Engineer: An arginine on a loop stands out at this site on bL9, a protein of the bacterial large ribosomal subunit. The binder is an 80-residue minibinder.

The target sequence is: MKIILLQSVRGLGDPGQLVNVKSGYARNYLIPNDMAIYATKGNISQAEFQIAKTKELEEKRIAELQEVCNKLNKVTLKYELQASEEDKLFGSVTPQMVSEQLLENGFNVEKKDIAIPDPIKSIGSHYVDIFLHKDVVAKVKVKVKALSV

The starting binder is: GPEEFEGVEFKDFDDMYDFFKEHAEEVFEEPEHAKEMAEEIEKNAGDPEFAYEMYNILRAMGFSESTAYNFKEVLLRRPQ

The two are predicted to dock like this:
């Protein structure tokens, strides 16, 4: 399937480029997310307008998500977990655990949208990333302390 | 196709990367794009933004939730 990119896309190219991709990639991801349009004669002639329109709509969507991001950035999740005498956890804090605790704090965030770049395997302060959008990422503090005896 | 990949679990980055290289042309029509994405995976392993994007790409291609999630987690946790 031939498409025109409306945004920069990893592994494909830059706005305005004509690329060929599998139809599922285009129909289920690129086009619904306003990252590309079908490469018809009409769309090719309108590409610059479509690129500018997409940028405008994307900036508005990002601004709306920023308010949620600002609230999430103020959140601290607290865990009491079993640890060794060297402050090592026997497991780790997982994206599923973070998702569940965020829900208890009034934020419906799925584990797929949570990234823990540095595995949480010790006592102390840590951070996790919450993706609301590819360009809108909240950082949530996670405090882990040893389970009291 | 996507049915072939249902329930696939990767043990580590090398296992996931070999799988991607073997099957990348099923995702991308052009070998050049498949090669570029393989290079992006190697270059951007450990990057949370890239891991998030890869999850969404794989789901859009028809991979199962469990396979796409496992790929994302393995990609994010590349050993240094």
């Amino acid at each position: 399937m031939k498409i025109i990119l409306l945004q920069s896309v990893r592994g494909l190219g830059d706005p305005g480029q004509l690329v060929n991709v599998k139809s599922g990639y285009a129909r289920n991801y690129l086009i619904p997310n306003d990252m590309a349009i079908y490469a018809t004669k009409g769309n090719i002639s309108q590409a610059e307008f479509q690129i500018a329109k997409t940028k405008e709509l994307e900036e508005k969507r990002i601004a709306e998500l920023q308010e949620v991001c600002n609230k999430l950035n103020k959140v601290t999740l607290k865990y009491e977990l079993q640890a060794s005498e060297e402050d090592k956890l026997f497991g780790s804090v997982t994206p599923q655990m973070v998702s569940e605790q965020l829900l208890e704090n009034g934020f419906n965030v799925e584990k797929k949208d949570i990234a823990i770049p540095d595995p949480i395997k010790s006592i102390g302060s840590h951070y996790v990333d919450i993706f609301l959008h590819k360009d809108v990422v909240a950082k949530v503090k996670v405090k882990v302390k040893a389970l009291s005896v | 196709g996507p049915e072939e990949f249902e329930g696939v679990e990767f043990k580590d980055f090398d296992d996931m990367y070999d799988f991607f290289k073997e099957h990348a042309e099923e995702v991308f029509e052009e070998p050049e794009h498949a090669k570029e994405m393989a290079e992006e995976i190697e270059k951007n392993a450990g990057d949370p933004e890239f891991a998030y994007e890869m999850y969404n790409i794989l789901r859009a291609m028809g991979f199962s939730e469990s396979t796409a999630y496992n790929f994302k987690e393995v990609l994010l946790r590349r050993p240094q």

Analyst: That is the target's Arg10, salt-bridged to binder Glu40 and Glu53. Every structure and binding effect here is computed, not measured.

Engineer: What does a trial of Phe28→Tyr, Tyr52→Val, Glu53→Gln and Tyr69→Leu do?

Analyst: Predicted binding is about unchanged, so the starting design stays. The substitutions remove aromatic rings beside target Phe131 and Lys112 and a charge facing target Arg10, but the variant's placement is too uncertain to show what compensates.

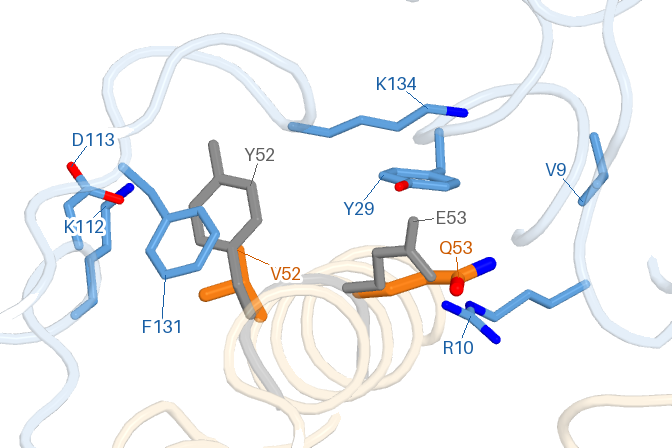
Tyr52→Val and Glu53→Gln overlaid on the earlier pose near target Arg10 and Phe131, with old side chains gray, new ones orange and target residues blue. Each close-up shows one of several predicted models, with close polar atoms joined by dashes; the description keeps to bonds found in a majority of the models.

Engineer: And Tyr69→Glu?

Analyst: It is predicted to bind about as tightly. The tyrosine, in helix 4, lies against target Lys111 and Lys112. Glutamate could pair with them, but no reliable pose shows that.

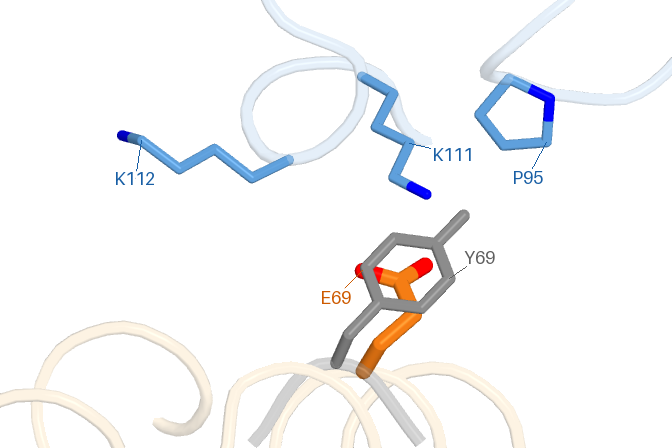
Tyr69→Glu beside target Lys111 and Lys112.

Engineer: What about Val27→Ala, Phe28→Leu, Glu30→Asp and Tyr69→Glu together?

Analyst: That variant is predicted to bind more weakly, and its position is unclear. Tyr69→Glu alone is neutral, so suspicion falls on the shortened side chains, which originally meet target Lys22, Leu12, Tyr25 and Asn20.

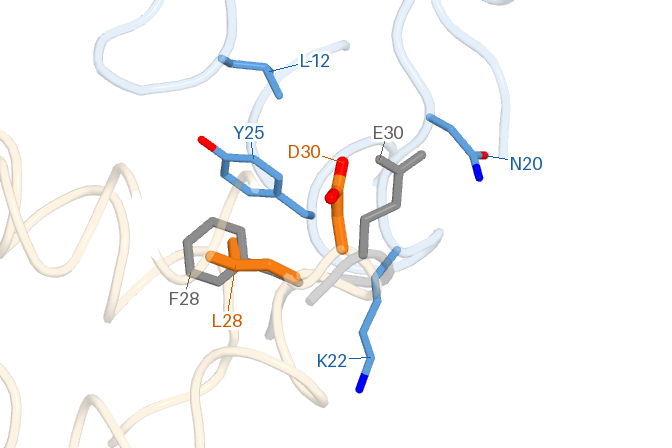
Phe28→Leu and Glu30→Asp near target Leu12, Asn20 and Tyr25.

Engineer: Glu26→Gln with Tyr55→Glu?

Analyst: Predicted binding hardly moves. Binder Glu26 only grazes target Lys22, and Tyr55 leans on target Lys112. The new contacts are unresolved, but neither original side chain appears essential.

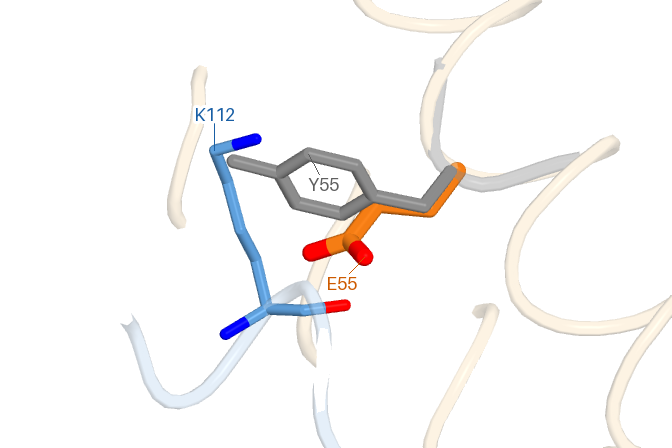
Tyr55→Glu overlaid on the earlier pose beside target Lys112.

Engineer: How does Glu29→Ile fare?

Analyst: No real change is predicted. The loop glutamate rests against target Val21 and Lys22. Isoleucine might trade charge attraction for nonpolar contact, though no dependable pose confirms it.

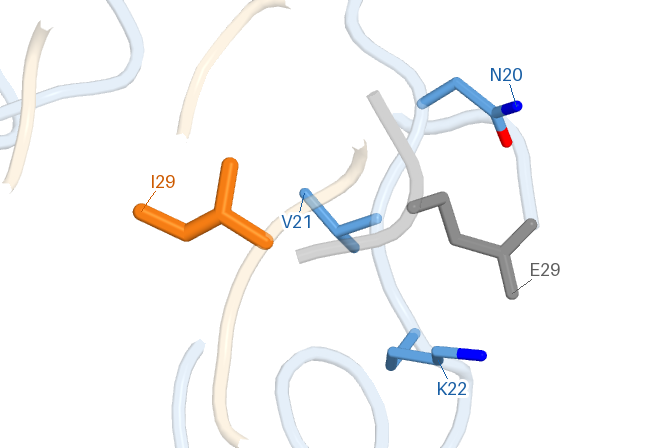
Glu29→Ile overlaid on the earlier pose near target Val21 and Lys22.

Engineer: And Glu53→Val?

Analyst: This one is predicted to bind more weakly, with an uncertain pose. Valine cannot form the salt bridge to target Arg10. Since glutamine is tolerated here amid other substitutions, the cost may come from losing a long polar side chain, or from valine's poor fit in helix 3.

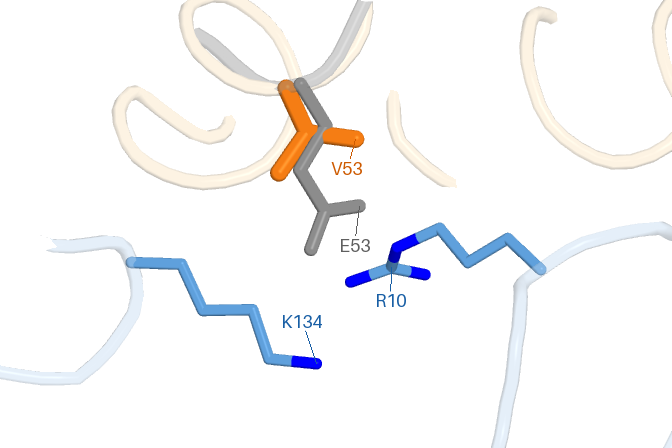
Glu53→Val overlaid on the earlier pose near target Arg10 and Lys134.

Engineer: What happens with Glu36→Asp and Tyr52→Phe?

Analyst: The prediction stays level. Aspartate sits closer to target Gly11, while phenylalanine keeps target Asp113 and Phe131 but loses Lys134. Binder Glu53 and Met61 add contact with target Arg10 and Gly24, to no net benefit.

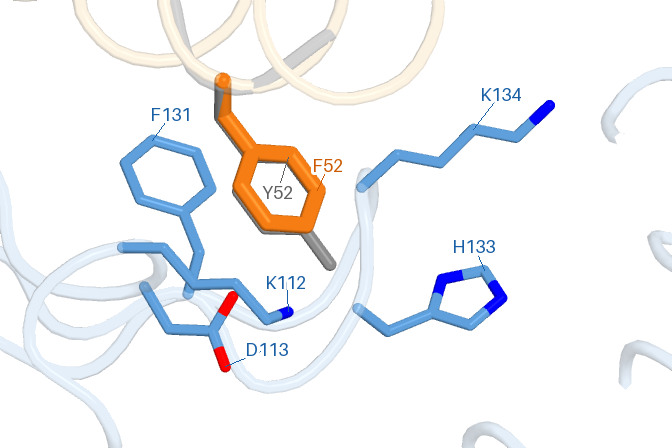
Tyr52→Phe among target Asp113, Phe131 and Lys134.

Engineer: Arg77→Pro?

Analyst: It is predicted to bind more weakly. The arginine touches target Pro119. Proline lacks that reach and may distort helix 4, though the variant cannot be placed reliably.

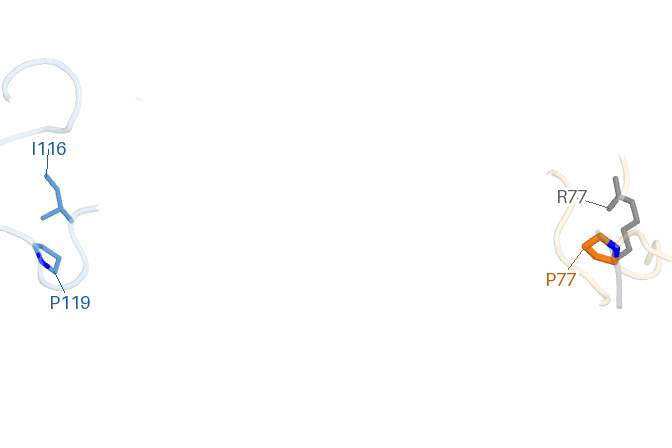
Arg77→Pro near target Ile116 and Pro119.

Engineer: What does Glu73→Ser do?

Analyst: Binding is expected to be much the same. The glutamate only brushes target Pro95 and Ile114, and serine makes no lasting contact. Elsewhere, changes seem to cancel: binder Tyr52 gains a hydrogen bond to target Asp113, for instance, while Tyr69 leaves target Lys111 and Lys112.

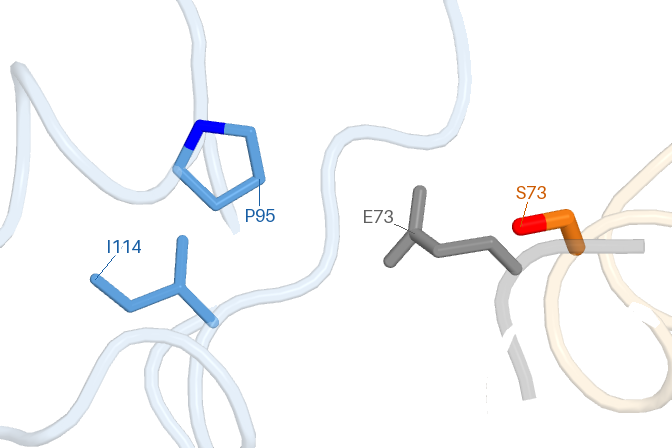
Glu73→Ser near target Pro95 and Ile114.

Engineer: And Met61→Val?

Analyst: The variant is predicted to bind more tightly and becomes the best design so far. Both side chains touch target Tyr25 from helix 3. Compact valine may let the binder settle closer, since its Glu40 gains contact with target Arg10 and its Lys72 hydrogen-bonds to the backbone of target Lys112.

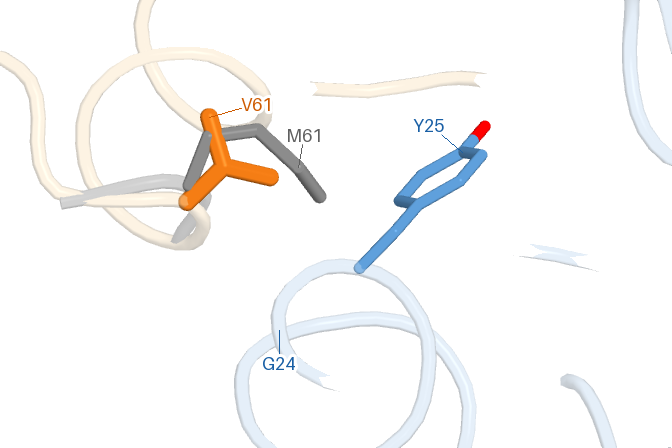
Met61→Val beside target Gly24 and Tyr25.

Engineer: On that design, what about Glu49→Ala?

Analyst: It makes little predicted difference and is not kept. Alanine still touches target Phe131 and removes a negative charge near target Asp135, but that relief is apparently not enough.

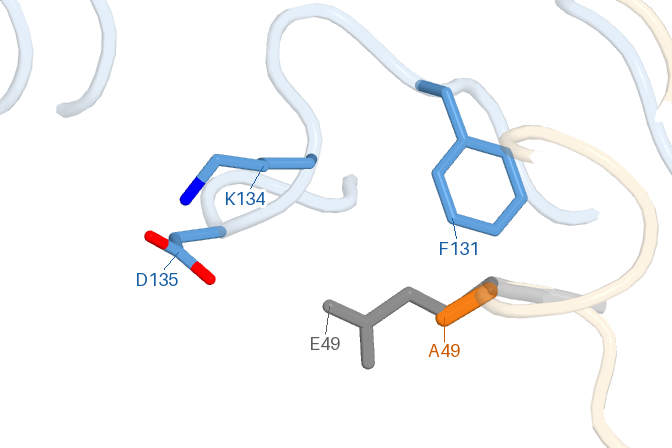
Glu49→Ala near target Phe131 and Asp135.

Engineer: Lys72→Arg?

Analyst: With arginine, the design is predicted to bind more weakly. The hydrogen bond to the backbone of target Ile114 survives, but the one to Lys112 goes. Binder Pro48 and Leu76 also lose target Pro117, suggesting that the bulkier tip displaces this side of the interface.

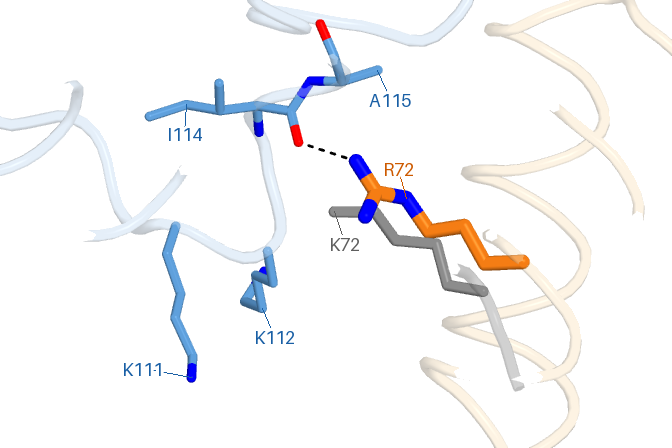
Lys72→Arg near target Lys112 and Ile114.

Engineer: How about Glu25→Val, Phe28→Tyr, Glu49→Ala and Asn56→Gln?

Analyst: Together they are predicted to bind more tightly, and all carry forward. Binder position 25 still skims target Lys22, position 28 stays on target Leu12 and Tyr25, position 56 stays on target Tyr29, and position 49 eases off target Phe131. Binder Tyr52 gains a hydrogen bond to target Asp113, while those to target Asn20 and Ile114 disappear. This trial cannot assign the credit.

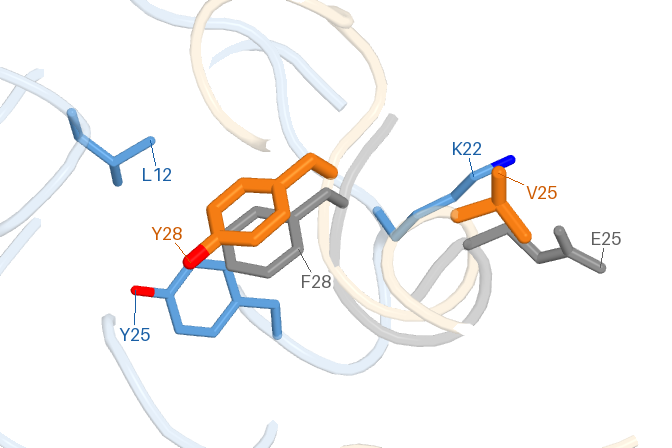
Phe28→Tyr and Glu25→Val near target Leu12, Lys22 and Tyr25.

Engineer: And Ile57→Val?

Analyst: This is predicted to bind more weakly than the best design so far. Valine still meets target Tyr25 and Tyr29, but with one carbon fewer it probably fills the space less well. Hydrogen bonds to target Asn20 and Ile114 return, while the backbone bond between binder Val27 and target Lys22 is lost.

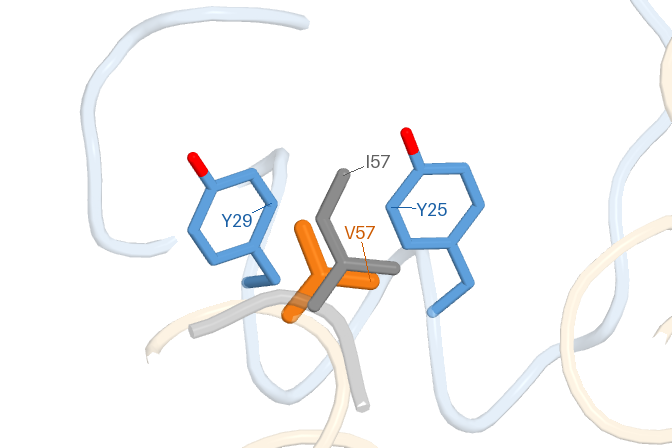
Ile57→Val against target Tyr25 and Tyr29.

Engineer: What comes of Ala49→Leu with Lys72→Gln?

Analyst: The pair is predicted to bind more tightly, and both are kept. Where alanine hardly reaches target Phe131, leucine covers it along with Asp135 and Val137. Position 72 shifts from a faint touch on target Ile114 to faint ones on Ala115 and Phe131. Leucine's nonpolar contact is the likelier cause, though it is not isolated.

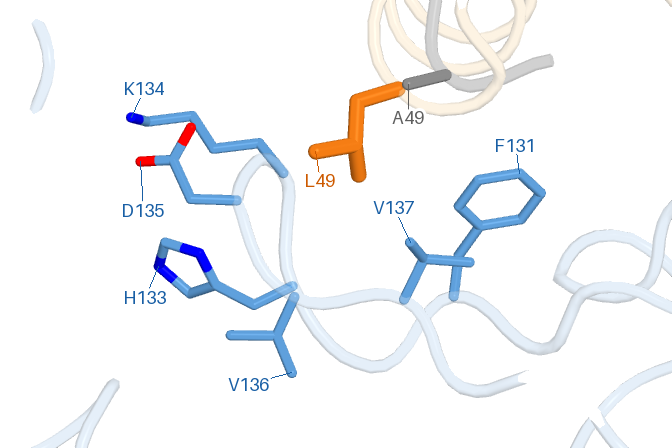
Ala49→Leu near target Phe131, Asp135 and Val137.

Engineer: Phe50→Tyr with Ala60→Arg?

Analyst: That design is predicted to bind far more weakly, with no trustworthy pose. Binder Phe50 lies against target Arg10, while Ala60 nestles against target Asn28 and Tyr29, its backbone hydrogen-bonding to that asparagine. Arginine may not fit there, but the added hydroxyl could also contribute.

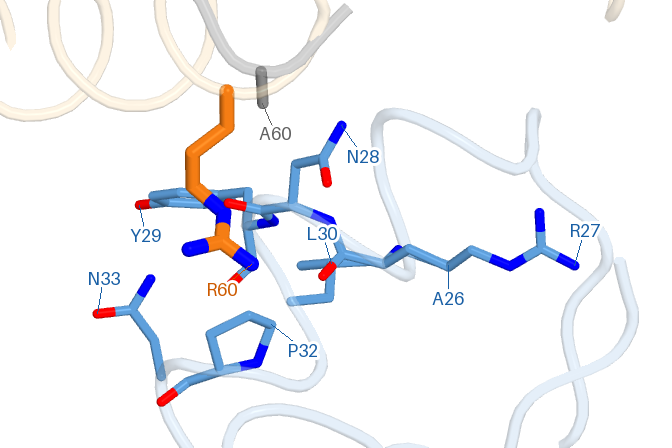
Ala60→Arg overlaid on the earlier pose near target Asn28 and Tyr29.

Engineer: What about Tyr28→Phe?

Analyst: It is predicted to bind far more weakly. Either ring touches target Leu12 and Tyr25, so the contacts do not explain the drop. The reversal does isolate the hydroxyl as important in this design.

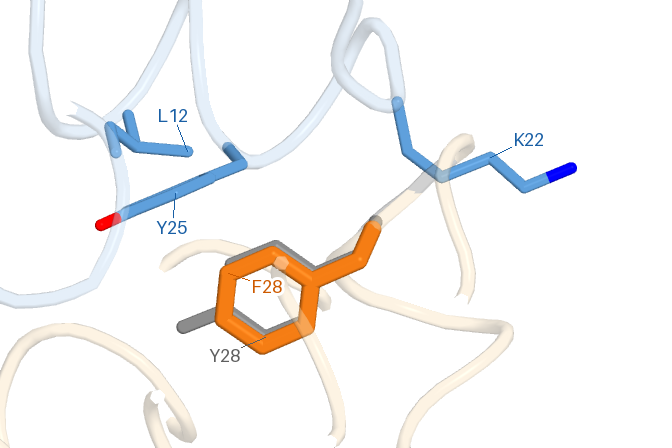
Tyr28→Phe near target Leu12, Lys22 and Tyr25.

Engineer: And Leu76→Tyr?

Analyst: Tyrosine gives a design predicted to bind more tightly, and it is kept. Leucine touches only target Pro117. The ring extends to target Ala115 and Asp129 and hydrogen-bonds to the aspartate, plausibly suiting a nonpolar patch with a polar edge.

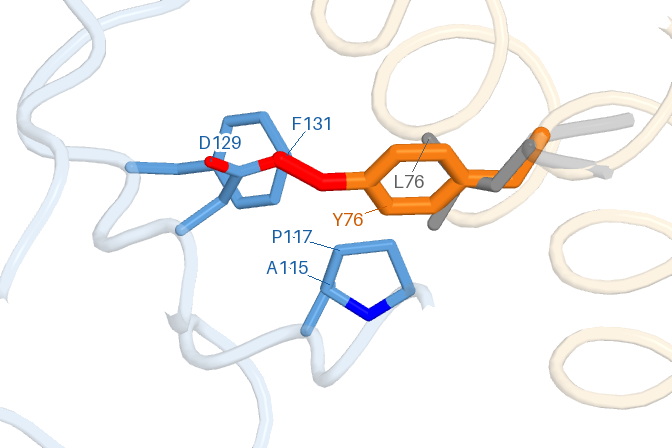
Leu76→Tyr among target Ala115, Pro117 and Asp129.

Engineer: Which design is best overall?

Analyst: That one, carrying Glu25→Val, Phe28→Tyr, Glu49→Leu, Asn56→Gln, Met61→Val, Lys72→Gln and Leu76→Tyr. It is predicted to bind far more tightly than the start, with a confidently modelled interface.

Its sequence is: GPEEFEGVEFKDFDDMYDFFKEHAVEVYEEPEHAKEMAEEIEKNAGDPLFAYEMYQILRAVGFSESTAYNFQEVLYRRPQ

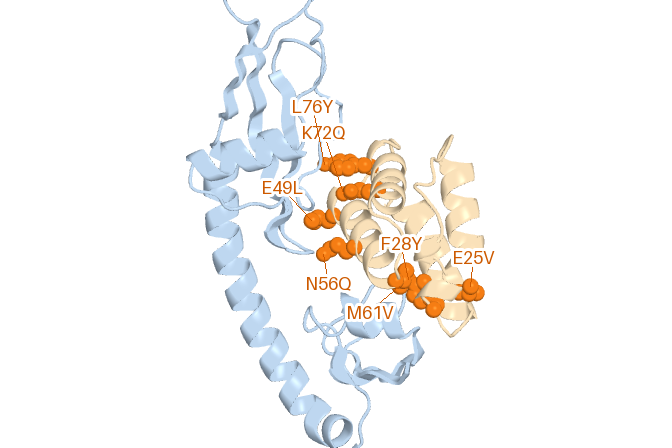
The final complex, with the target pale blue, the binder pale orange and side chains that differ from the start as orange spheres.

Engineer: So what does this target want from a binder?

Analyst: Around target Leu12, Tyr25 and Tyr29, the predictions favor tyrosine at binder position 28, isoleucine at 57, compact valine at 61 and probably a small residue at 60. Target Arg10 is met by binder glutamates at 40 and 53. Near target Phe131, the predictions favor tyrosine at binder position 76, reaching target Asp129, and probably leucine at 49.

They disfavor phenylalanine at binder position 28 in the later design, valine at 53 or 57, arginine at 72, proline at 77, and tyrosine at 50 combined with arginine at 60. Adding glutamates at 55 or 69, opposite the target's lysines, brings no predicted gain.